Client: The target is 9097_t:CDS:1 from Gigasporaceae, possibly just one domain of it, and the binder is an antibody Fv. How does the starting design sit?

Target: MTDPTLYSDKFITVTSKNLIIKNYYFPFAGSLTIPLTEIDSVDNAEDLNLWMLSMKEWGMGLSNIWFALDFTRSFLPKDKIGIVTVKNGWIRKGFSVKDVAGIDTLKSAWRDNADNQ

Starting design: VH: QVQLQQSGPGLVKPSQTLSLTCGISGDSITNSGYIWNWLRQSPSRGLEWLGRTAYIGFWLNDYAVSMKSRITINPDTSRNQFSLQLNSVTPEDTAVYYCARTDFDFLLGKLSGIDVWGRGTLVTVSS VL: QSVLTQPPSASGTPGQRVTISCSGSSSINGRSNVNWYQQVPGKPPKLLIYYNDKRASGVSDRFSGSKSGTSASLAISGLQSEDEADYYCEAMDRRDGAQVFGGGTKLTVL

Consultant: All structures here are modelled, so every binding effect is a prediction, not a measurement. Numbering is sequential along each chain; H: marks the heavy chain, L: the light, and unprefixed residues are the target's.

The Fv meets the target loop from Asn88 to Ile91. H:Ile35, H:Arg52, H:Ala54, H:Leu60, H:Asp62, H:Phe104 and H:Leu111 surround Trp90, while CDR-H3 hydrogen-bonds to the loop's backbone. H:Lys110 and L:Arg94 form salt bridges with Glu38 and Asp40, respectively. This design is our first reference, the running best against which each mutant is compared.

Client: What about asparagine in place of H:Gly109?

Consultant: It is expected to reduce affinity greatly. This CDR-H3 glycine makes backbone hydrogen bonds with Trp90 and Ile91, whereas the mutant has no reliable pose. So close an approach probably leaves no room for a side chain.

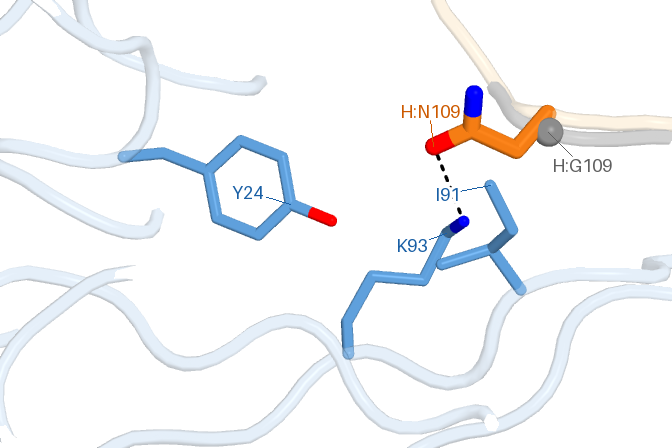
Asparagine in place of H:Gly109 near Tyr24, Ile91 and Lys93, with the old residue gray, the new orange and the target blue. The close-ups each come from a single predicted structure, whose polar contacts are dashed; the text goes by what most predictions agree on, which may be fewer bonds.

Client: And tyrosine in place of H:Arg52, with valine in place of H:Leu60?

Consultant: That mutant ranks far lower. Both original CDR-H2 side chains lie against Trp90, and the model cannot place the mutant with confidence. A rigid ring and a shorter branch may distort the pocket, but their effects cannot be separated.

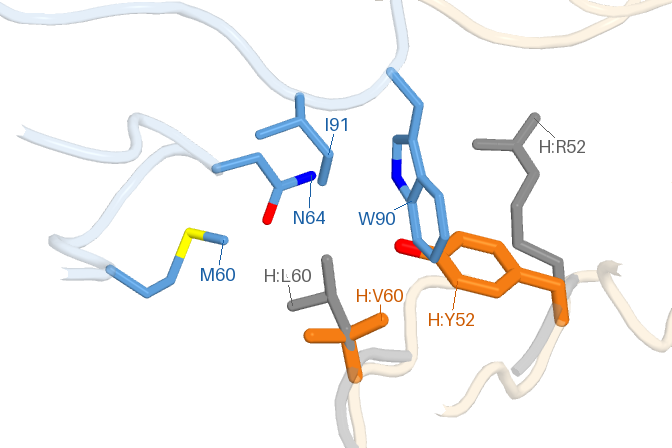
Tyrosine in place of H:Arg52 and valine in place of H:Leu60, overlaid on the reference pose near Asn64, Trp90 and Ile91.

Client: Alanine in place of H:Phe104, plus phenylalanine in place of L:Arg31?

Consultant: The pair is predicted to be very harmful. H:Phe104 rests against Trp90, and L:Arg31 against Asp40 and Trp110; the mutant's position is uncertain. Removing an aromatic wall beside Trp90 is a plausible cause, though either replacement could contribute.

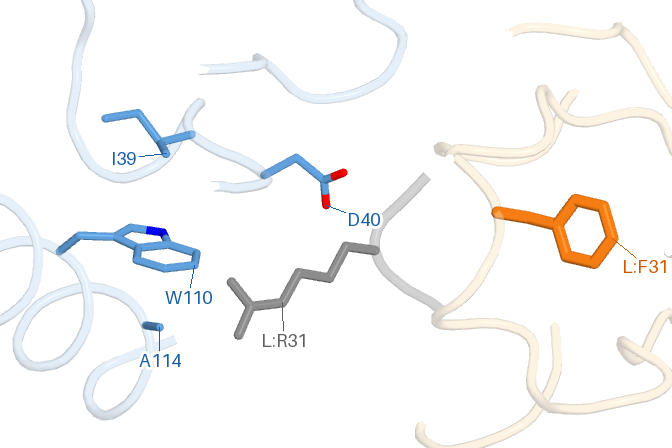
Phenylalanine in place of L:Arg31, overlaid on the reference pose near Asp40 and Trp110.

Client: What do histidine in place of L:Asn29 and phenylalanine in place of L:Gly97 do?

Consultant: The modelled interaction gets stronger, and this becomes the reference. Position L:29 has no lasting target contact either way. In CDR-L3, phenylalanine reaches Trp90 and Arg92 where glycine held nothing, suggesting that the ring fills unused space.

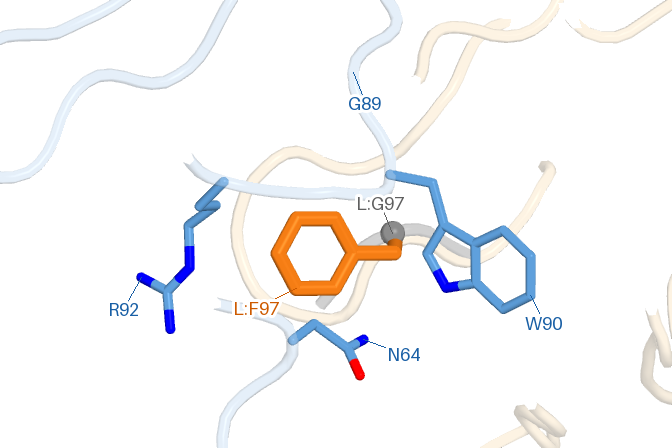
Phenylalanine in place of L:Gly97, with Asn64, Trp90 and Arg92.

Client: How does tyrosine in place of L:Met92 fare?

Consultant: It is expected to enhance affinity and is carried forward. Tyrosine keeps methionine's contacts with Asn88 and Gly89 and adds a hydrogen bond to the Gly89 backbone, which probably steadies the loop. Elsewhere, H:Ile56 reaches Ile91 and L:Phe97 reaches Asn64, while H:Asp62 loses its packing against Trp90.

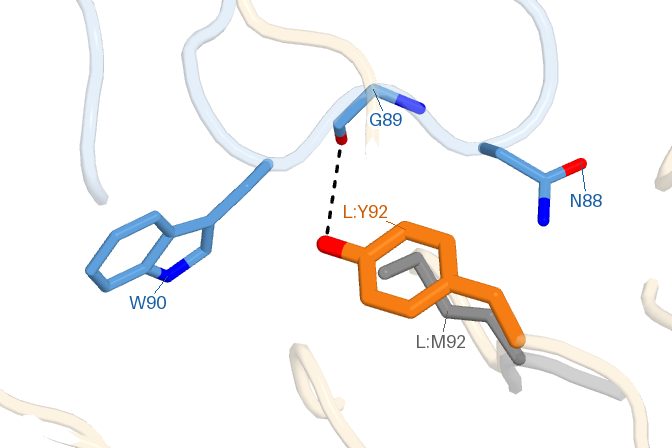
Tyrosine in place of L:Met92, with Asn88, Gly89 and Trp90.

Client: Proline in place of L:Phe97?

Consultant: It is inferior by the score. Phenylalanine now spans Ser63, Asn64 and Trp90, whereas proline holds none of them, presumably for lack of reach. H:Ile56 also leaves Ile91.

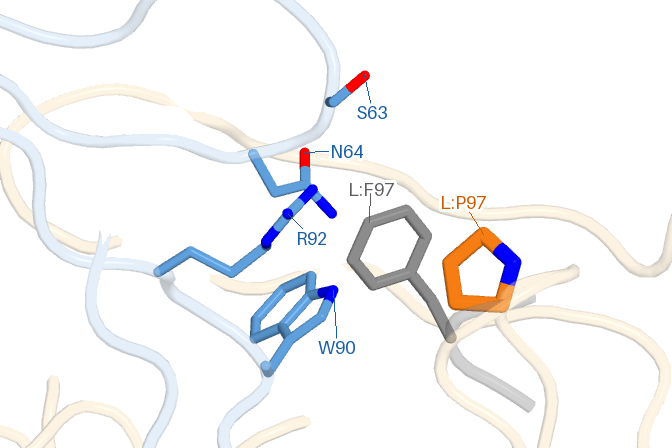
Proline in place of L:Phe97, with Ser63, Asn64 and Trp90.

Client: What about isoleucine in place of H:Leu60 and arginine in place of H:Lys110?

Consultant: The modelled interaction gets much weaker. Yet isoleucine still meets Trp90, and arginine keeps the Glu38 salt bridge and the contacts with Lys87 and Asn88. H:Ile56 loses Ile91, but the contacts do not explain so large a drop.

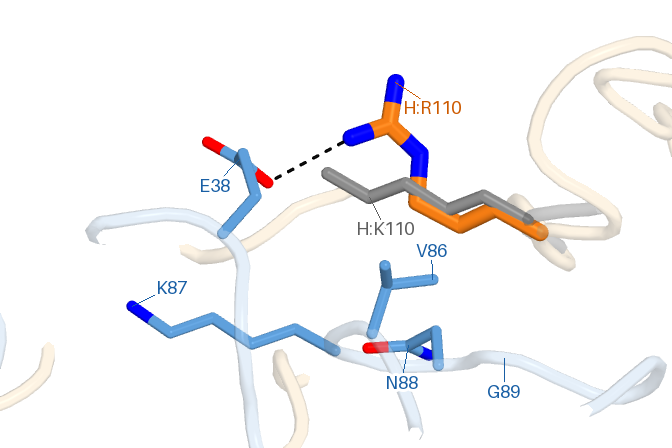
Arginine in place of H:Lys110, with Glu38, Lys87 and Asn88.

Client: And asparagine back in place of L:His29?

Consultant: That is predicted to be harmless, ranking about level. Neither residue engages the target, which points to L:Phe97 as the source of the earlier joint gain. The reference keeps histidine.

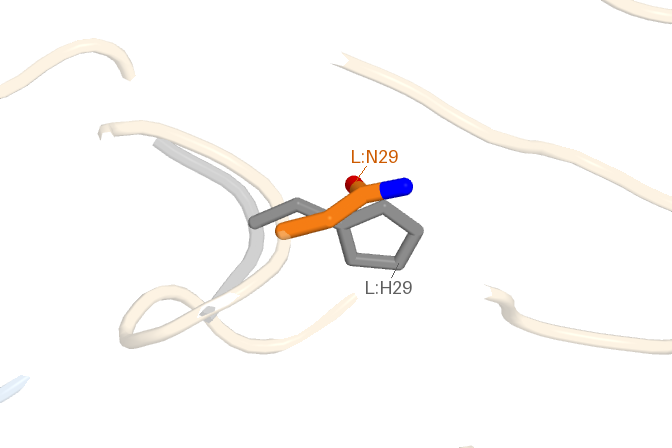
Asparagine in place of L:His29, with no target residue near enough to draw.

Client: Serine in place of H:Leu108?

Consultant: Expected affinity falls sharply. The backbone hydrogen bond to Lys93 survives, but small, polar serine loses leucine's contact with Ile34, so nonpolar bulk seems to matter here. H:Ile56, H:Phe58 and H:Asp62 also lose their holds on Ile91, Trp66 and Asn64, respectively.

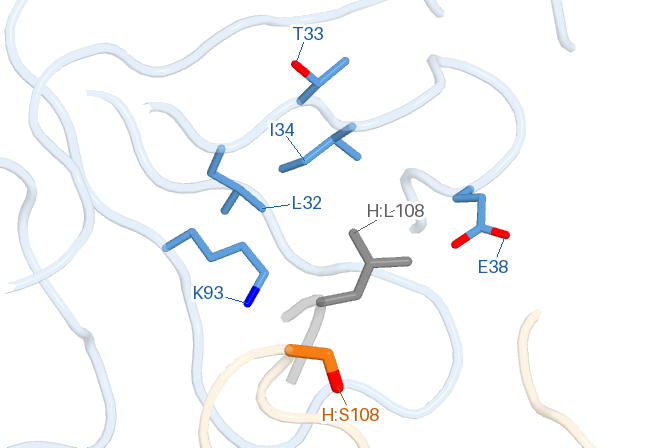
Serine in place of H:Leu108, with Ile34, Glu38 and Lys93.

Client: How about leucine in place of H:Ile35 and threonine in place of L:Ser32?

Consultant: This mutant is far inferior by the score. Leucine still meets Trp90, and threonine, like serine, only grazes Asn88. However, L:Tyr92 loses its Gly89 hydrogen bond and gains contact with Trp90, which L:Phe97 leaves. Small changes in branching may unsettle neighbouring residues.

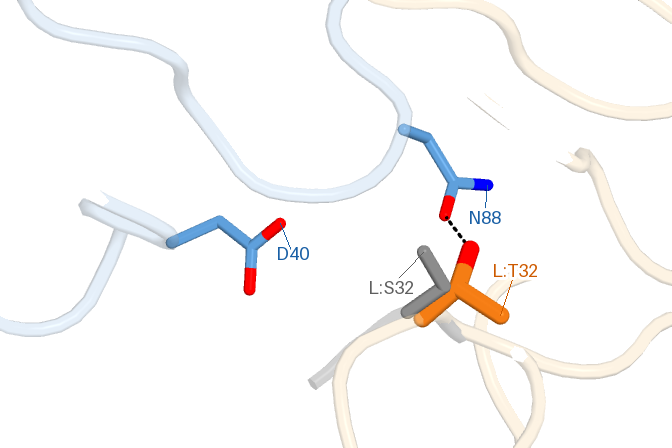
Threonine in place of L:Ser32, with Asp40 and Asn88.

Client: Tyrosine in place of L:Phe97?

Consultant: It ranks lower. The ring stays against Asn64 and Trp90, trading its packing on Ser63 for hydrogen bonds to that residue's backbone and to Arg92. These may not repay the cost of pulling a hydroxyl out of water.

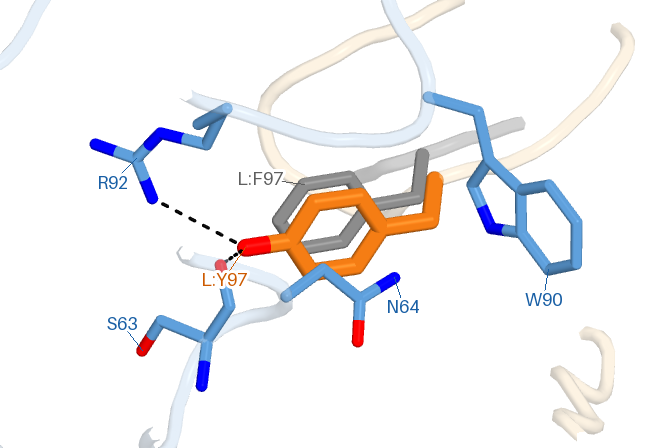
Tyrosine in place of L:Phe97, with Ser63, Asn64, Trp90 and Arg92.

Client: What of tryptophan in place of L:Arg31 and leucine in place of L:Asn33?

Consultant: Together they are predicted to be helpful, and both enter the reference. In CDR-L1, tryptophan gives up arginine's Asp40 contact and finds no steady partner. Leucine loses a backbone hydrogen bond to Asn88 but lies against both Lys87 and Asn88. Meanwhile, L:Ser32 reaches Lys87 and H:Leu111 adds a hydrogen bond to Asn88. A closer fit along the loop could explain the gain, though neither replacement is isolated.

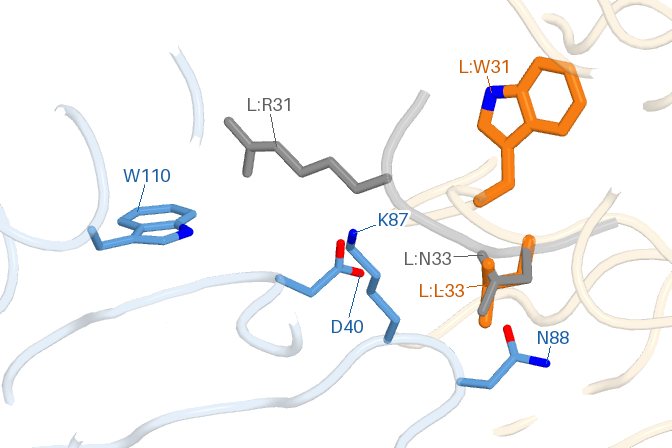
Tryptophan in place of L:Arg31 and leucine in place of L:Asn33, with Asp40, Lys87 and Asn88.

Client: Tyrosine in place of H:Phe58, with lysine in place of L:Tyr51?

Consultant: They are expected to reduce affinity. The new tyrosine keeps Met60 but loses Trp66, and lysine loses a faint contact with Asn88. A hydroxyl may suit that nonpolar patch poorly, although the lysine could also be responsible.

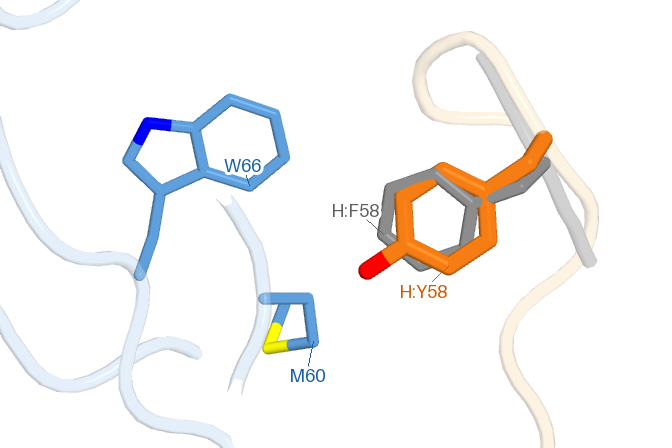
Tyrosine in place of H:Phe58, with Met60 and Trp66.

Client: And histidine in place of H:Leu60, with tyrosine in place of L:Phe97?

Consultant: The modelled interaction becomes far weaker. Histidine stays against Trp90 and hydrogen-bonds to Asn64, but H:Asp62 loses its own Asn64 bond, and the tyrosine leaves Ser63 and Trp90. Tyrosine alone costs less in the earlier reference, so the polar histidine probably adds to the damage.

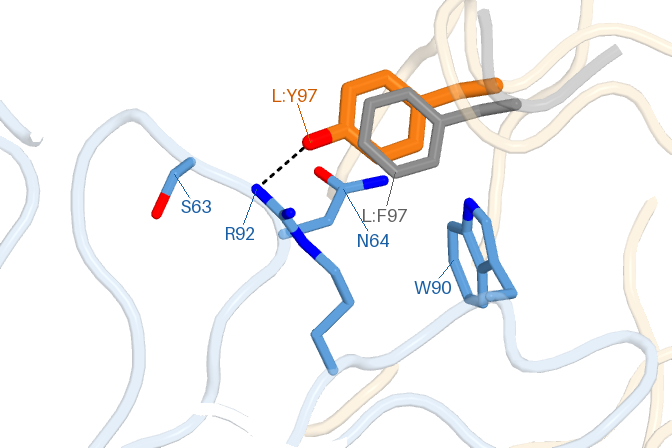
Tyrosine in place of L:Phe97, with Ser63, Asn64 and Trp90.

Client: Aspartate in place of H:Leu108 and arginine in place of H:Leu111?

Consultant: The mutant ranks much lower. H:Leu108 now lies against Glu38 and H:Leu111 against Trp90, with backbone bonds to Lys93 and Asn88, respectively. No dependable pose emerges once both are charged. Aspartate may repel Glu38, and arginine may fit poorly beside Trp90.

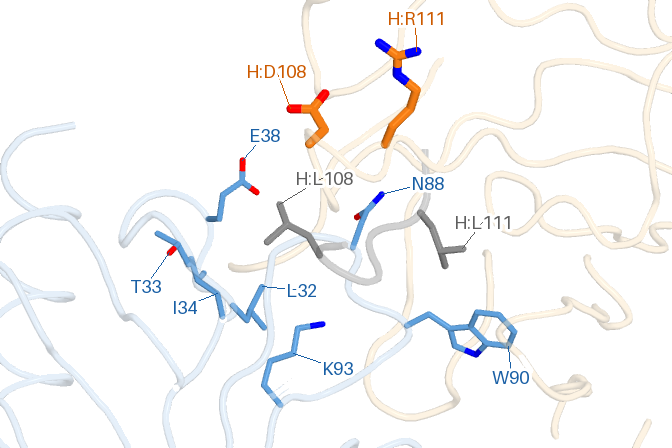
Aspartate in place of H:Leu108 and arginine in place of H:Leu111, overlaid on the reference pose near Glu38, Asn88 and Trp90.

Client: Serine in place of H:Ile35, plus tyrosine in place of H:Lys110?

Consultant: These are predicted to be strongly harmful. Serine hardly reaches Trp90, which isoleucine covers. Tyrosine touches Val86 and Asn88 but forfeits lysine's Glu38 salt bridge. Either loss could matter.

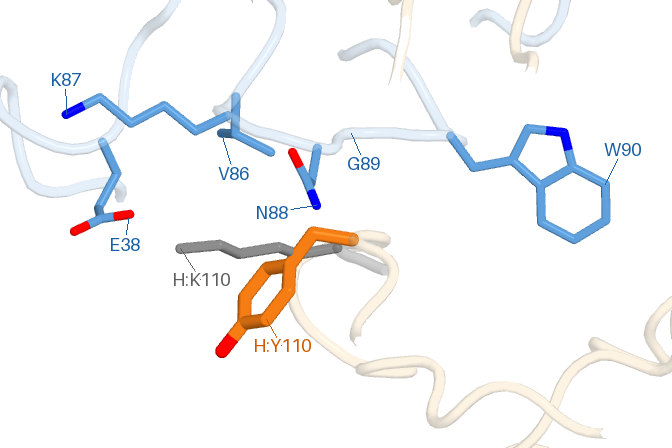
Tyrosine in place of H:Lys110, with Glu38, Val86 and Asn88.

Client: Which design is best overall?

Consultant: The one carrying L:His29, L:Trp31, L:Leu33, L:Tyr92 and L:Phe97, with the heavy chain unchanged. It ranks far higher than the start, and its interface is predicted with confidence.

Final design: VH: QVQLQQSGPGLVKPSQTLSLTCGISGDSITNSGYIWNWLRQSPSRGLEWLGRTAYIGFWLNDYAVSMKSRITINPDTSRNQFSLQLNSVTPEDTAVYYCARTDFDFLLGKLSGIDVWGRGTLVTVSS VL: QSVLTQPPSASGTPGQRVTISCSGSSSIHGWSLVNWYQQVPGKPPKLLIYYNDKRASGVSDRFSGSKSGTSASLAISGLQSEDEADYYCEAYDRRDFAQVFGGGTKLTVL

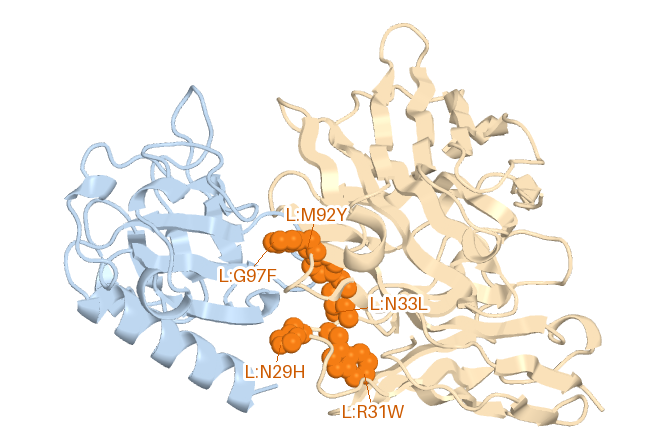
The whole final complex, with the target pale blue, the binder pale orange and side chains differing from the start as orange spheres.

Client: So what does this target want from a binder?

Consultant: The predictions favor enclosing Trp90 and following the backbone of its loop. That means glycine at H:109, leucine at H:108, and plain phenylalanine at L:97. Tyrosine at L:92 supplies both a ring and a hydrogen bond to Gly89. L:Leu33 beside Lys87 is favored together with L:Trp31, while L:29 accepts asparagine or histidine.

Paired replacements, which are less conclusive, support keeping H:Ile35, H:Arg52, H:Leu60, H:Phe104 and H:Leu111 around Trp90, H:Phe58 against Met60 and Trp66, and H:Lys110 opposite Glu38. The models argue against crowding H:109 and against making the nonpolar contacts smaller or more polar. Even conservative replacements can rank poorly here, and an added hydrogen bond does not guarantee higher predicted affinity.